# Shaping a minibinder against a bacterial STAS domain

We start with a helical minibinder of 87 residues, set against a bacterial STAS domain-containing protein. No one has measured binding here; every structure and effect we discuss comes from computer prediction.

The target's sequence: MLKITTHADLERVTLELEGRVTGPWVEELKACWQRAASGNQQVGVILKEVTFVDEAGRKLLADMYRQRVTLAGAGCMTKAIIEEIIRGENLWRHISKK

The starting design: SLEEEAEEVLEEMSDEELRQFASVLLSLLGDAGRVGELESMDTEDLVDLGLELVREFRESDPERAREFLRDFIAEVRYRQRERRRRQ

Folding the sequences together gives this model.
Amino acid sequence: MLKITTHADLERVTLELEGRVTGPWVEELKACWQRAASGNQQVGVILKEVTFVDEAGRKLLADMYRQRVTLAGAGCMTKAIIEEIIRGENLWRHISKK
Amino acid sequence: SLEEEAEEVLEEMSDEELRQFASVLLSLLGDAGRVGELESMDTEDLVDLGLELVREFRESDPERAREFLRDFIAEVRYRQRERRRRQ
């Protein structure tokens, strides 16, 4: 189960995530992102208490990162997950651009 | 010691929490290929692996390991305390 909470102000839309980014919840997160991105606000994702991210979830978060969505975590485990995703994207970009 | 404190919190974690902890450390250490092994491990094996990974992390990057483990232990203890208060 994944809980997605949306906070919006004039400059930013923030999606706070709690739980597991797996299965059908990956598609729900994608839908939330697409709605958030339809405006001109900066989009951010906070992995507040995310304990697991499956391969589809990792791909979605990486795609968001490529689209300039900010990714942040509130705890050491979520920060480690985010760091791994960002590292993989930076390595992929270096290889692809050569 | 941080290793003794890590053992204490790992022994109180669920199998799902232990698998995620090991998955993260395996990834940080560049050994993510072993993540598939975690689903077949019982609780004792998961705790033993978690401690082995803690030792490897401390040997590989002592400063980063100290910061990570300190924060991890505090987070698990906070979660456990909050869970008991709600019961």

The binder rests on the target with two helices. On helix 2, Glu16 forms a salt bridge with the target's Arg20, Gln20 lies against Thr51 and Phe52, and Val24 meets Met77 and Ile81. On helix 5, Phe68, Asp71, Phe72 and Glu75 gather around the target's Cys76, while Arg64 pairs with its Glu83.

Each variant carries one mutation and is compared with the current lead, the best design up to that point.

## Around the target's Cys76 and Met77

For the E75Y variant, the predicted strength of binding shrinks. The binder's Glu75, on helix 5, touches the target's Gly75 and Cys76 and hydrogen bonds to the Cys76 backbone. With tyrosine there, the binder cannot be placed with confidence. Cys76 begins a helix, where exposed backbone NH groups welcome a carboxylate, and a bulky ring is probably a poor substitute.

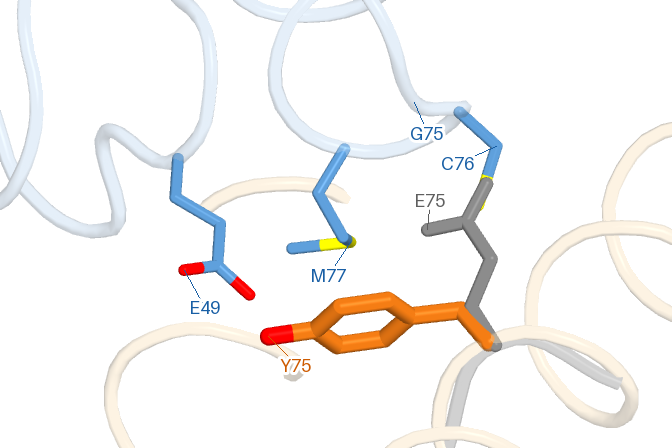
E75Y, laid onto the earlier pose near the target's Gly75, Cys76 and Met77, with the old side chain gray, the new one orange and target residues blue. Each close-up shows one of several predicted models, with close polar atoms joined by dashes; only those that persist from model to model count as bonds in the text.

Once Q20M is introduced, the design becomes a tighter binder in the model. Glutamine lies against the target's Thr51 and Phe52 and hydrogen bonds to the Thr51 backbone. Methionine gives up that bond, keeps both neighbors, and also reaches Met77 and Ile81, while the binder's Arg19 settles against Phe52. Filling this largely nonpolar patch seems to be worth more than the hydrogen bond. Q20M becomes the current lead.

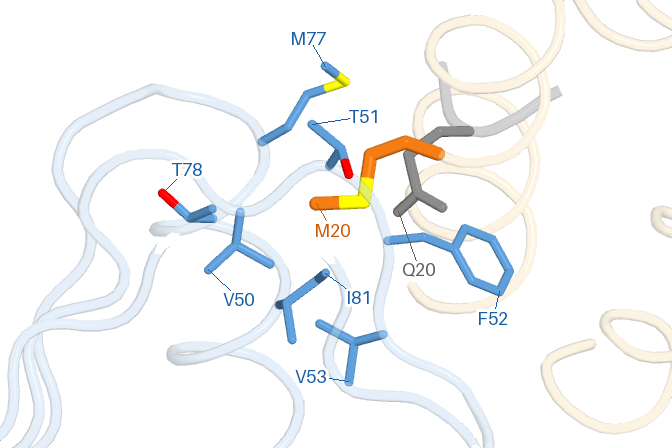
Q20M among the target's Thr51, Phe52, Met77 and Ile81.

We compare E75Q with the current lead, and its predicted binding is far worse. The grip on Gly75 and Cys76 gives way to an uncertain pose. Glutamine has nearly the shape of glutamate and can still accept a hydrogen bond, which suggests that the negative charge itself matters here.

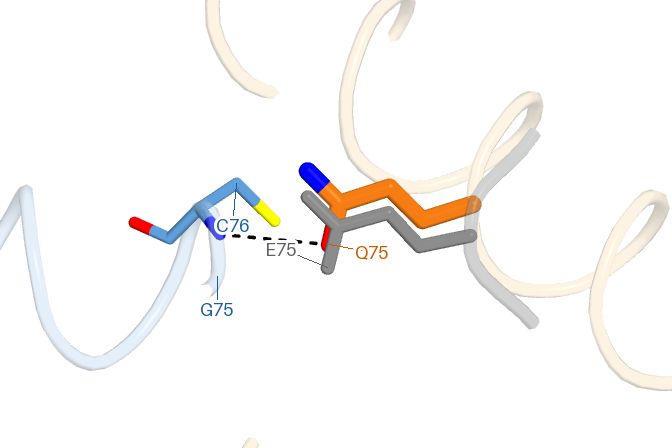
E75Q beside the target's Gly75 and Cys76.

As a result of E75K, a great deal of predicted affinity is lost. Again, no reliable pose emerges. Lysine reverses the charge and cannot accept a hydrogen bond from the Cys76 backbone. Aromatic, neutral and positive replacements all fit the idea that this helix end prefers an acid, and Glu75 stays.

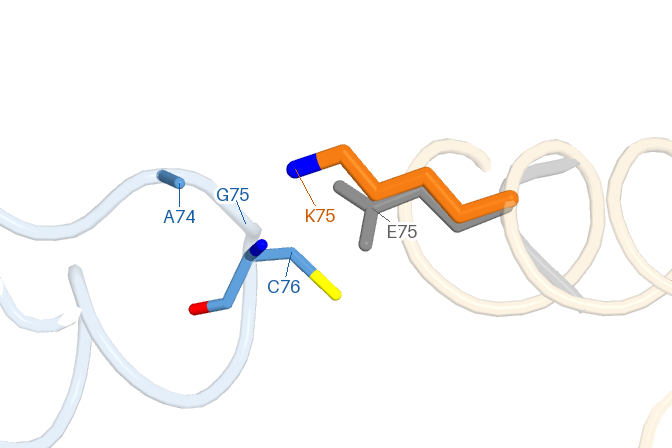
E75K, laid onto the earlier pose near the target's Ala74, Gly75 and Cys76.

## Charged edges and the patch between them

Next comes R64L, a computed step back from the current lead. On helix 5, Arg64 now forms salt bridges with the target's Glu83 and Glu84, although it also sits near the positive Arg87. Leucine finds no lasting partner, and the binder's Arg19 and Leu28 lose touch with Phe52 and Glu84, respectively. The salt bridges apparently outweigh any repulsion from Arg87.

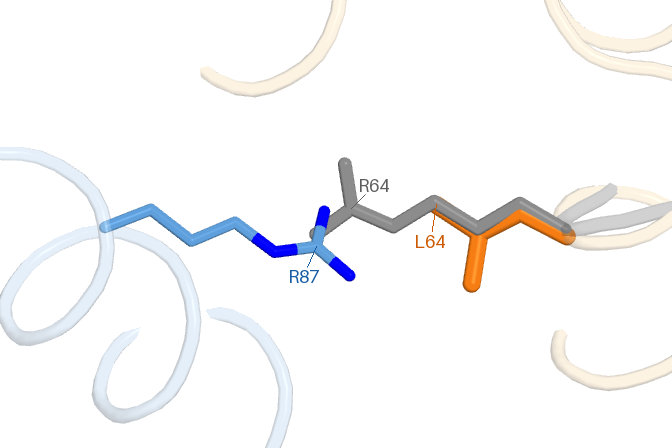
R64L near the target's Arg87, with the old binder laid onto the new pose.

Swap in E16N and we end up with a weaker predicted binder. In the current lead, Glu16 lies against the target's Arg20 and Thr51, making a salt bridge with the first and a hydrogen bond with the second. Asparagine holds on to neither, presumably because it is shorter and uncharged.

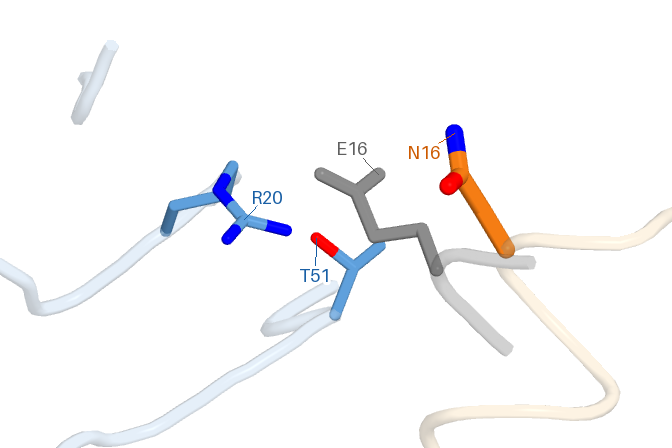
E16N beside the target's Arg20 and Thr51.

With V24D, the modelled strength of binding falls sharply. The binder's Val24 nestles against the target's Met77 and Ile81, whereas the aspartate variant has no trustworthy pose. The likely cost is that of burying a charge: aspartate would have to shed its water, and these nonpolar neighbors offer nothing in return.

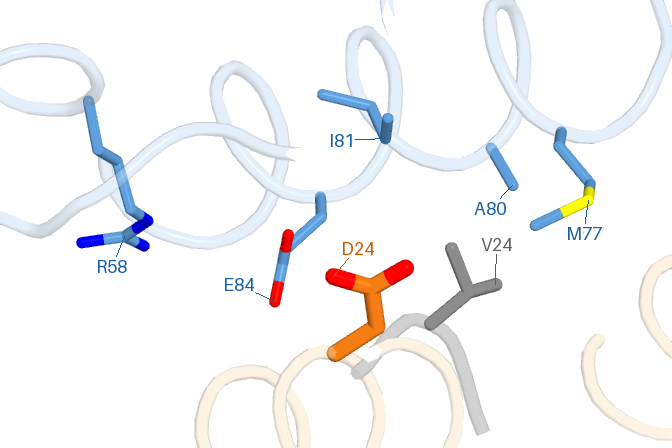
V24D near the target's Arg58, Met77, Ala80, Ile81 and Glu84.

Once E16H is in place, the design is expected to bind far more weakly. Glutamate's links to the target's Arg20 and Thr51 are replaced by a complex that the model cannot settle on. Histidine, like asparagine, offers no negative charge, and its rigid ring may also fit awkwardly.

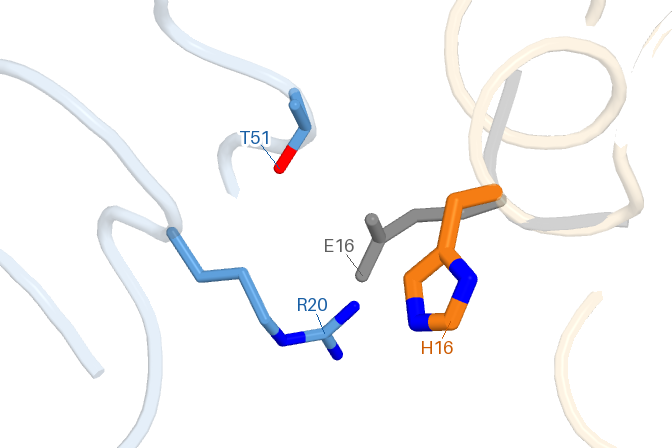
E16H, laid onto the earlier pose beside the target's Arg20 and Thr51.

Set E82V against the current lead, and its predicted binding is about equivalent. Position 82 lies on the binder's helix 5, and neither glutamate nor valine makes a steady contact with the target, which probably explains the indifference. The binder's Arg19 does slip off Phe52, at no evident cost. We keep Glu82.

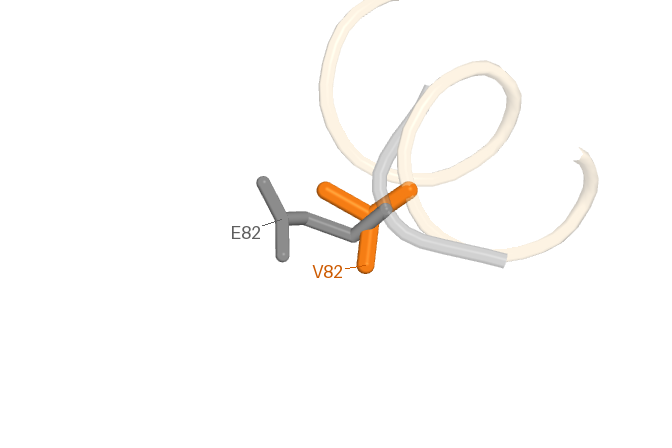
E82V, with no target residue close enough to be drawn.

R19N costs the binder predicted affinity. Arg19, on helix 2, rests on the target's Phe52 despite the like charge of the target's Arg20 nearby. With asparagine, the pose becomes doubtful. A long arginine can cover an aromatic ring better than a short amide can, but we just saw that contact vanish harmlessly, so it may not be the whole explanation.

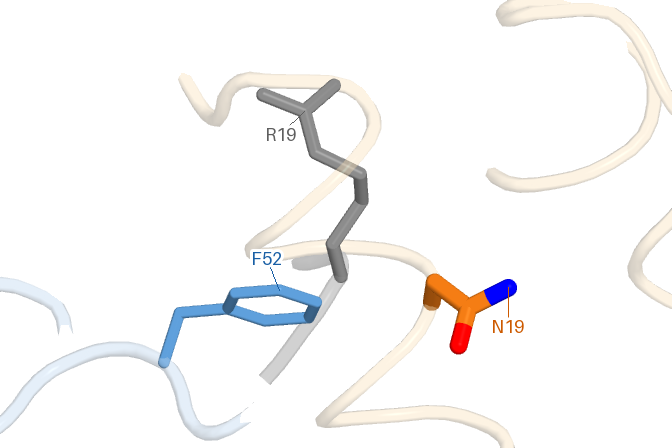
R19N beside the target's Phe52.

## The target's stretch from Thr51 to Arg58, and its neighbors

Now G36D: in the prediction, a large improvement on the current lead. Gly36, on the binder's helix 3, has no regular contact with the target. Aspartate lies against the target's Glu55 and forms hydrogen bonds with it, involving the backbone on both sides. The binder's Val35 comes onto Asp54 and Glu55, and its Ser27 onto Glu84. Meanwhile, Arg64 loses its bridge to Glu83, and Phe72 leaves Cys76.

Why would an acid do well beside the acidic Asp54 and Glu55? Glu55 begins a helix, so aspartate may be capping exposed backbone, much as Glu75 seems to do at Cys76. That bond and the recruitment of helix 3 plausibly outweigh the repulsion. G36D joins Q20M in the current lead.

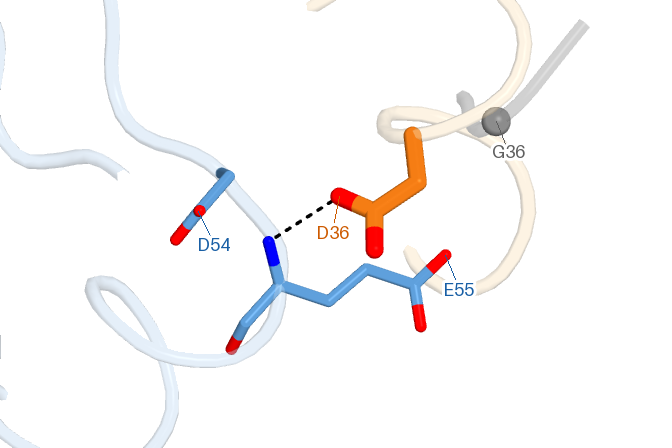
G36D beside the target's Asp54 and Glu55.

Put in E16K and the modelled binder ends up much weaker. In this lead, Glu16 touches the target's Thr51 and hydrogen bonds to it, while lysine only grazes it. The binder's Val35 moves from Asp54 and Glu55 to Phe52, Ser27 leaves Glu84, and Phe72 returns to Cys76. A positive charge is probably unwelcome near the target's Arg20, and all three replacements point to a preference for glutamate.

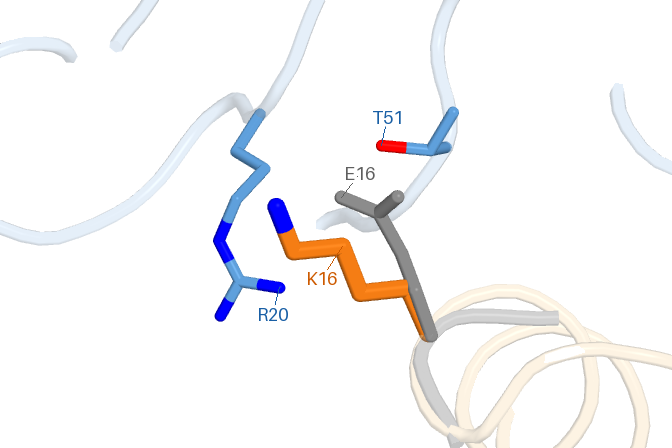
E16K beside the target's Arg20 and Thr51.

For the L28F variant, the computed strength of binding grows. Leu28, on helix 2, touches only the target's Glu84. Phenylalanine keeps that contact and extends to Ala80, and the backbone of the binder's Ser23 gains a hydrogen bond to the target's Arg58. Alanine's small side chain likely leaves room that the larger ring can fill. We carry L28F forward with Q20M and G36D.

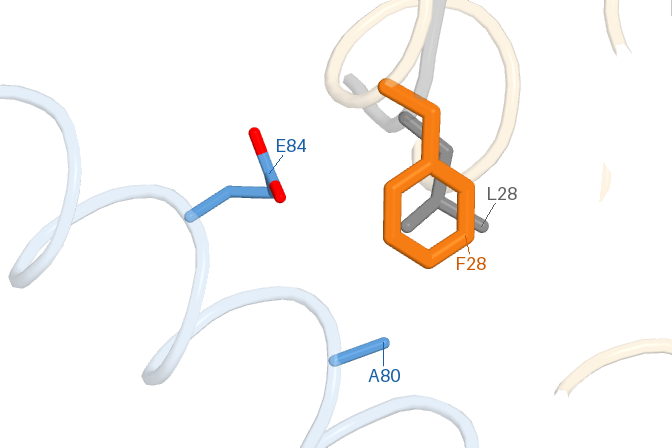
L28F against the target's Ala80 and Glu84.

With M20F introduced, the design becomes a far weaker binder by prediction. Met20 now touches the target's Thr51, Met77, Thr78 and Ile81. Phenylalanine trades Thr78 for Phe52, and the binder's Phe68 gains Met77. However, the binder's Arg19 draws away from Phe52 and Arg20, and the Ser23 backbone bond to Arg58 disappears. Since methionine outdoes both glutamine and phenylalanine, this site seems to need flexibility as well as nonpolar character. A rigid ring may push its neighbors out of place.

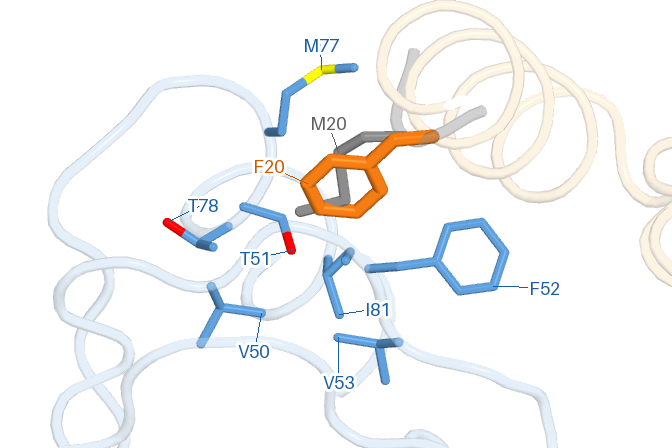
M20F among the target's Thr51, Phe52, Met77, Thr78 and Ile81.

When F68I is compared with the current lead, its modelled binding is far worse. Phe68, on helix 5, lies on the target's Ala80, and isoleucine has no stable contact. The binder's Phe72 moves onto Ala80, Val35 shifts from Glu55 toward Phe52, Met20 loses Thr51, and Val24 loses Met77. Changes this widespread suggest that the ring helps seat the whole binder, a job the shorter, branched isoleucine does poorly.

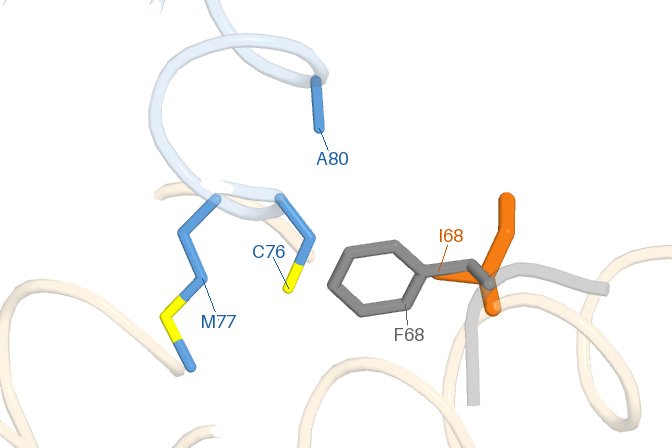
F68I near the target's Cys76, Met77 and Ala80.

With V35I, predicted affinity is neither appreciably gained nor lost. Val35, on helix 3, touches the target's Asp54, Glu55 and Arg58. Isoleucine keeps these, reaches Phe52, and adds a hydrogen bond from its own backbone to Glu55. But the binder's Ser23 loses its backbone bond to Arg58, and Ser27 loses its hydrogen bond to the same residue. The gains and losses may simply cancel, and Val35 stays.

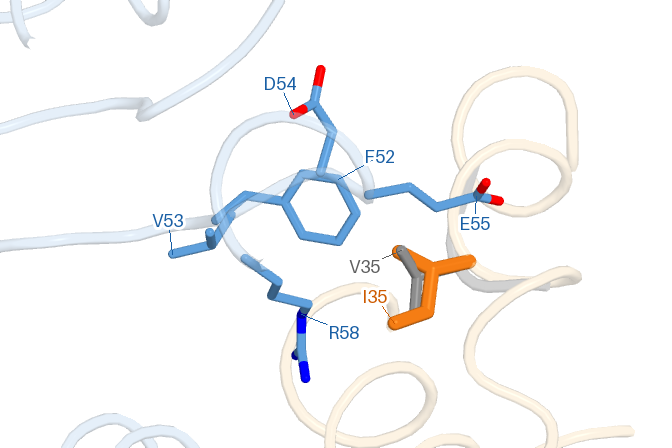
V35I beside the target's Phe52, Asp54, Glu55 and Arg58.

Then we have S23E, a large predicted regression from the current lead. Ser23, on helix 2, sits against the target's Phe52 and hydrogen bonds to Arg58 through both backbone and side chain. Glutamate leaves the binder without a dependable pose. An acid might look like a natural partner for Arg58, but a space that suits serine is probably too tight for a long, charged side chain.

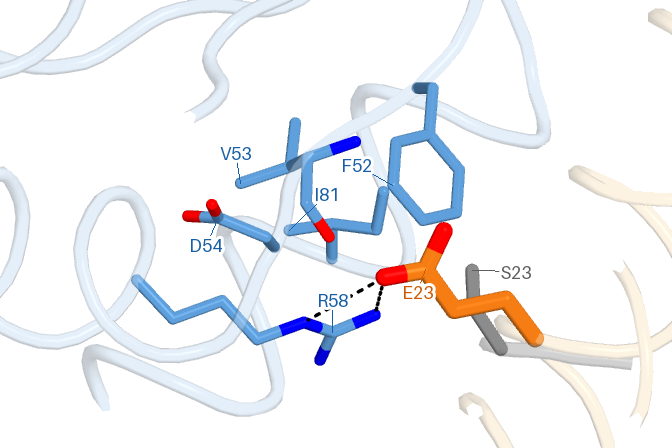
S23E among the target's Phe52, Asp54, Arg58 and Ile81.

## The whole interface

The best design carries Q20M, L28F and G36D. It is predicted to bind far better than the starting design, with a confidently modelled interface.

Its sequence: SLEEEAEEVLEEMSDEELRMFASVLLSFLGDAGRVDELESMDTEDLVDLGLELVREFRESDPERAREFLRDFIAEVRYRQRERRRRQ

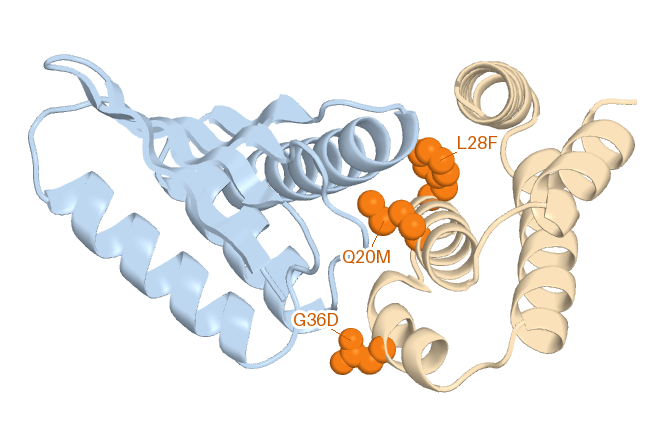
The final complex, with the target pale blue, the binder pale orange, and the side chains of Q20M, L28F and G36D as orange spheres.

So what does this target want? The predictions favor a nonpolar center: a flexible methionine at binder position 20 and valine at 24 over the target's Met77 and Ile81, with phenylalanines at 28 and 68 over its Ala80. They favor acids at binder positions 36 and 75, bonding to the backbone where the target's helices begin at Glu55 and Cys76.

Around that center, they favor the binder's Glu16 facing the target's Arg20, Arg19 on Phe52, Arg64 paired with Glu84, and the small Ser23 bonding to Arg58. Binder position 35 accepts valine or isoleucine, and position 82, away from the target, accepts glutamate or valine.

What they discourage is an acid at binder position 23 or 24, a rigid ring or a polar amide at 20, a smaller side chain at 19, 64 or 68, and giving up the negative charge at 16 or 75.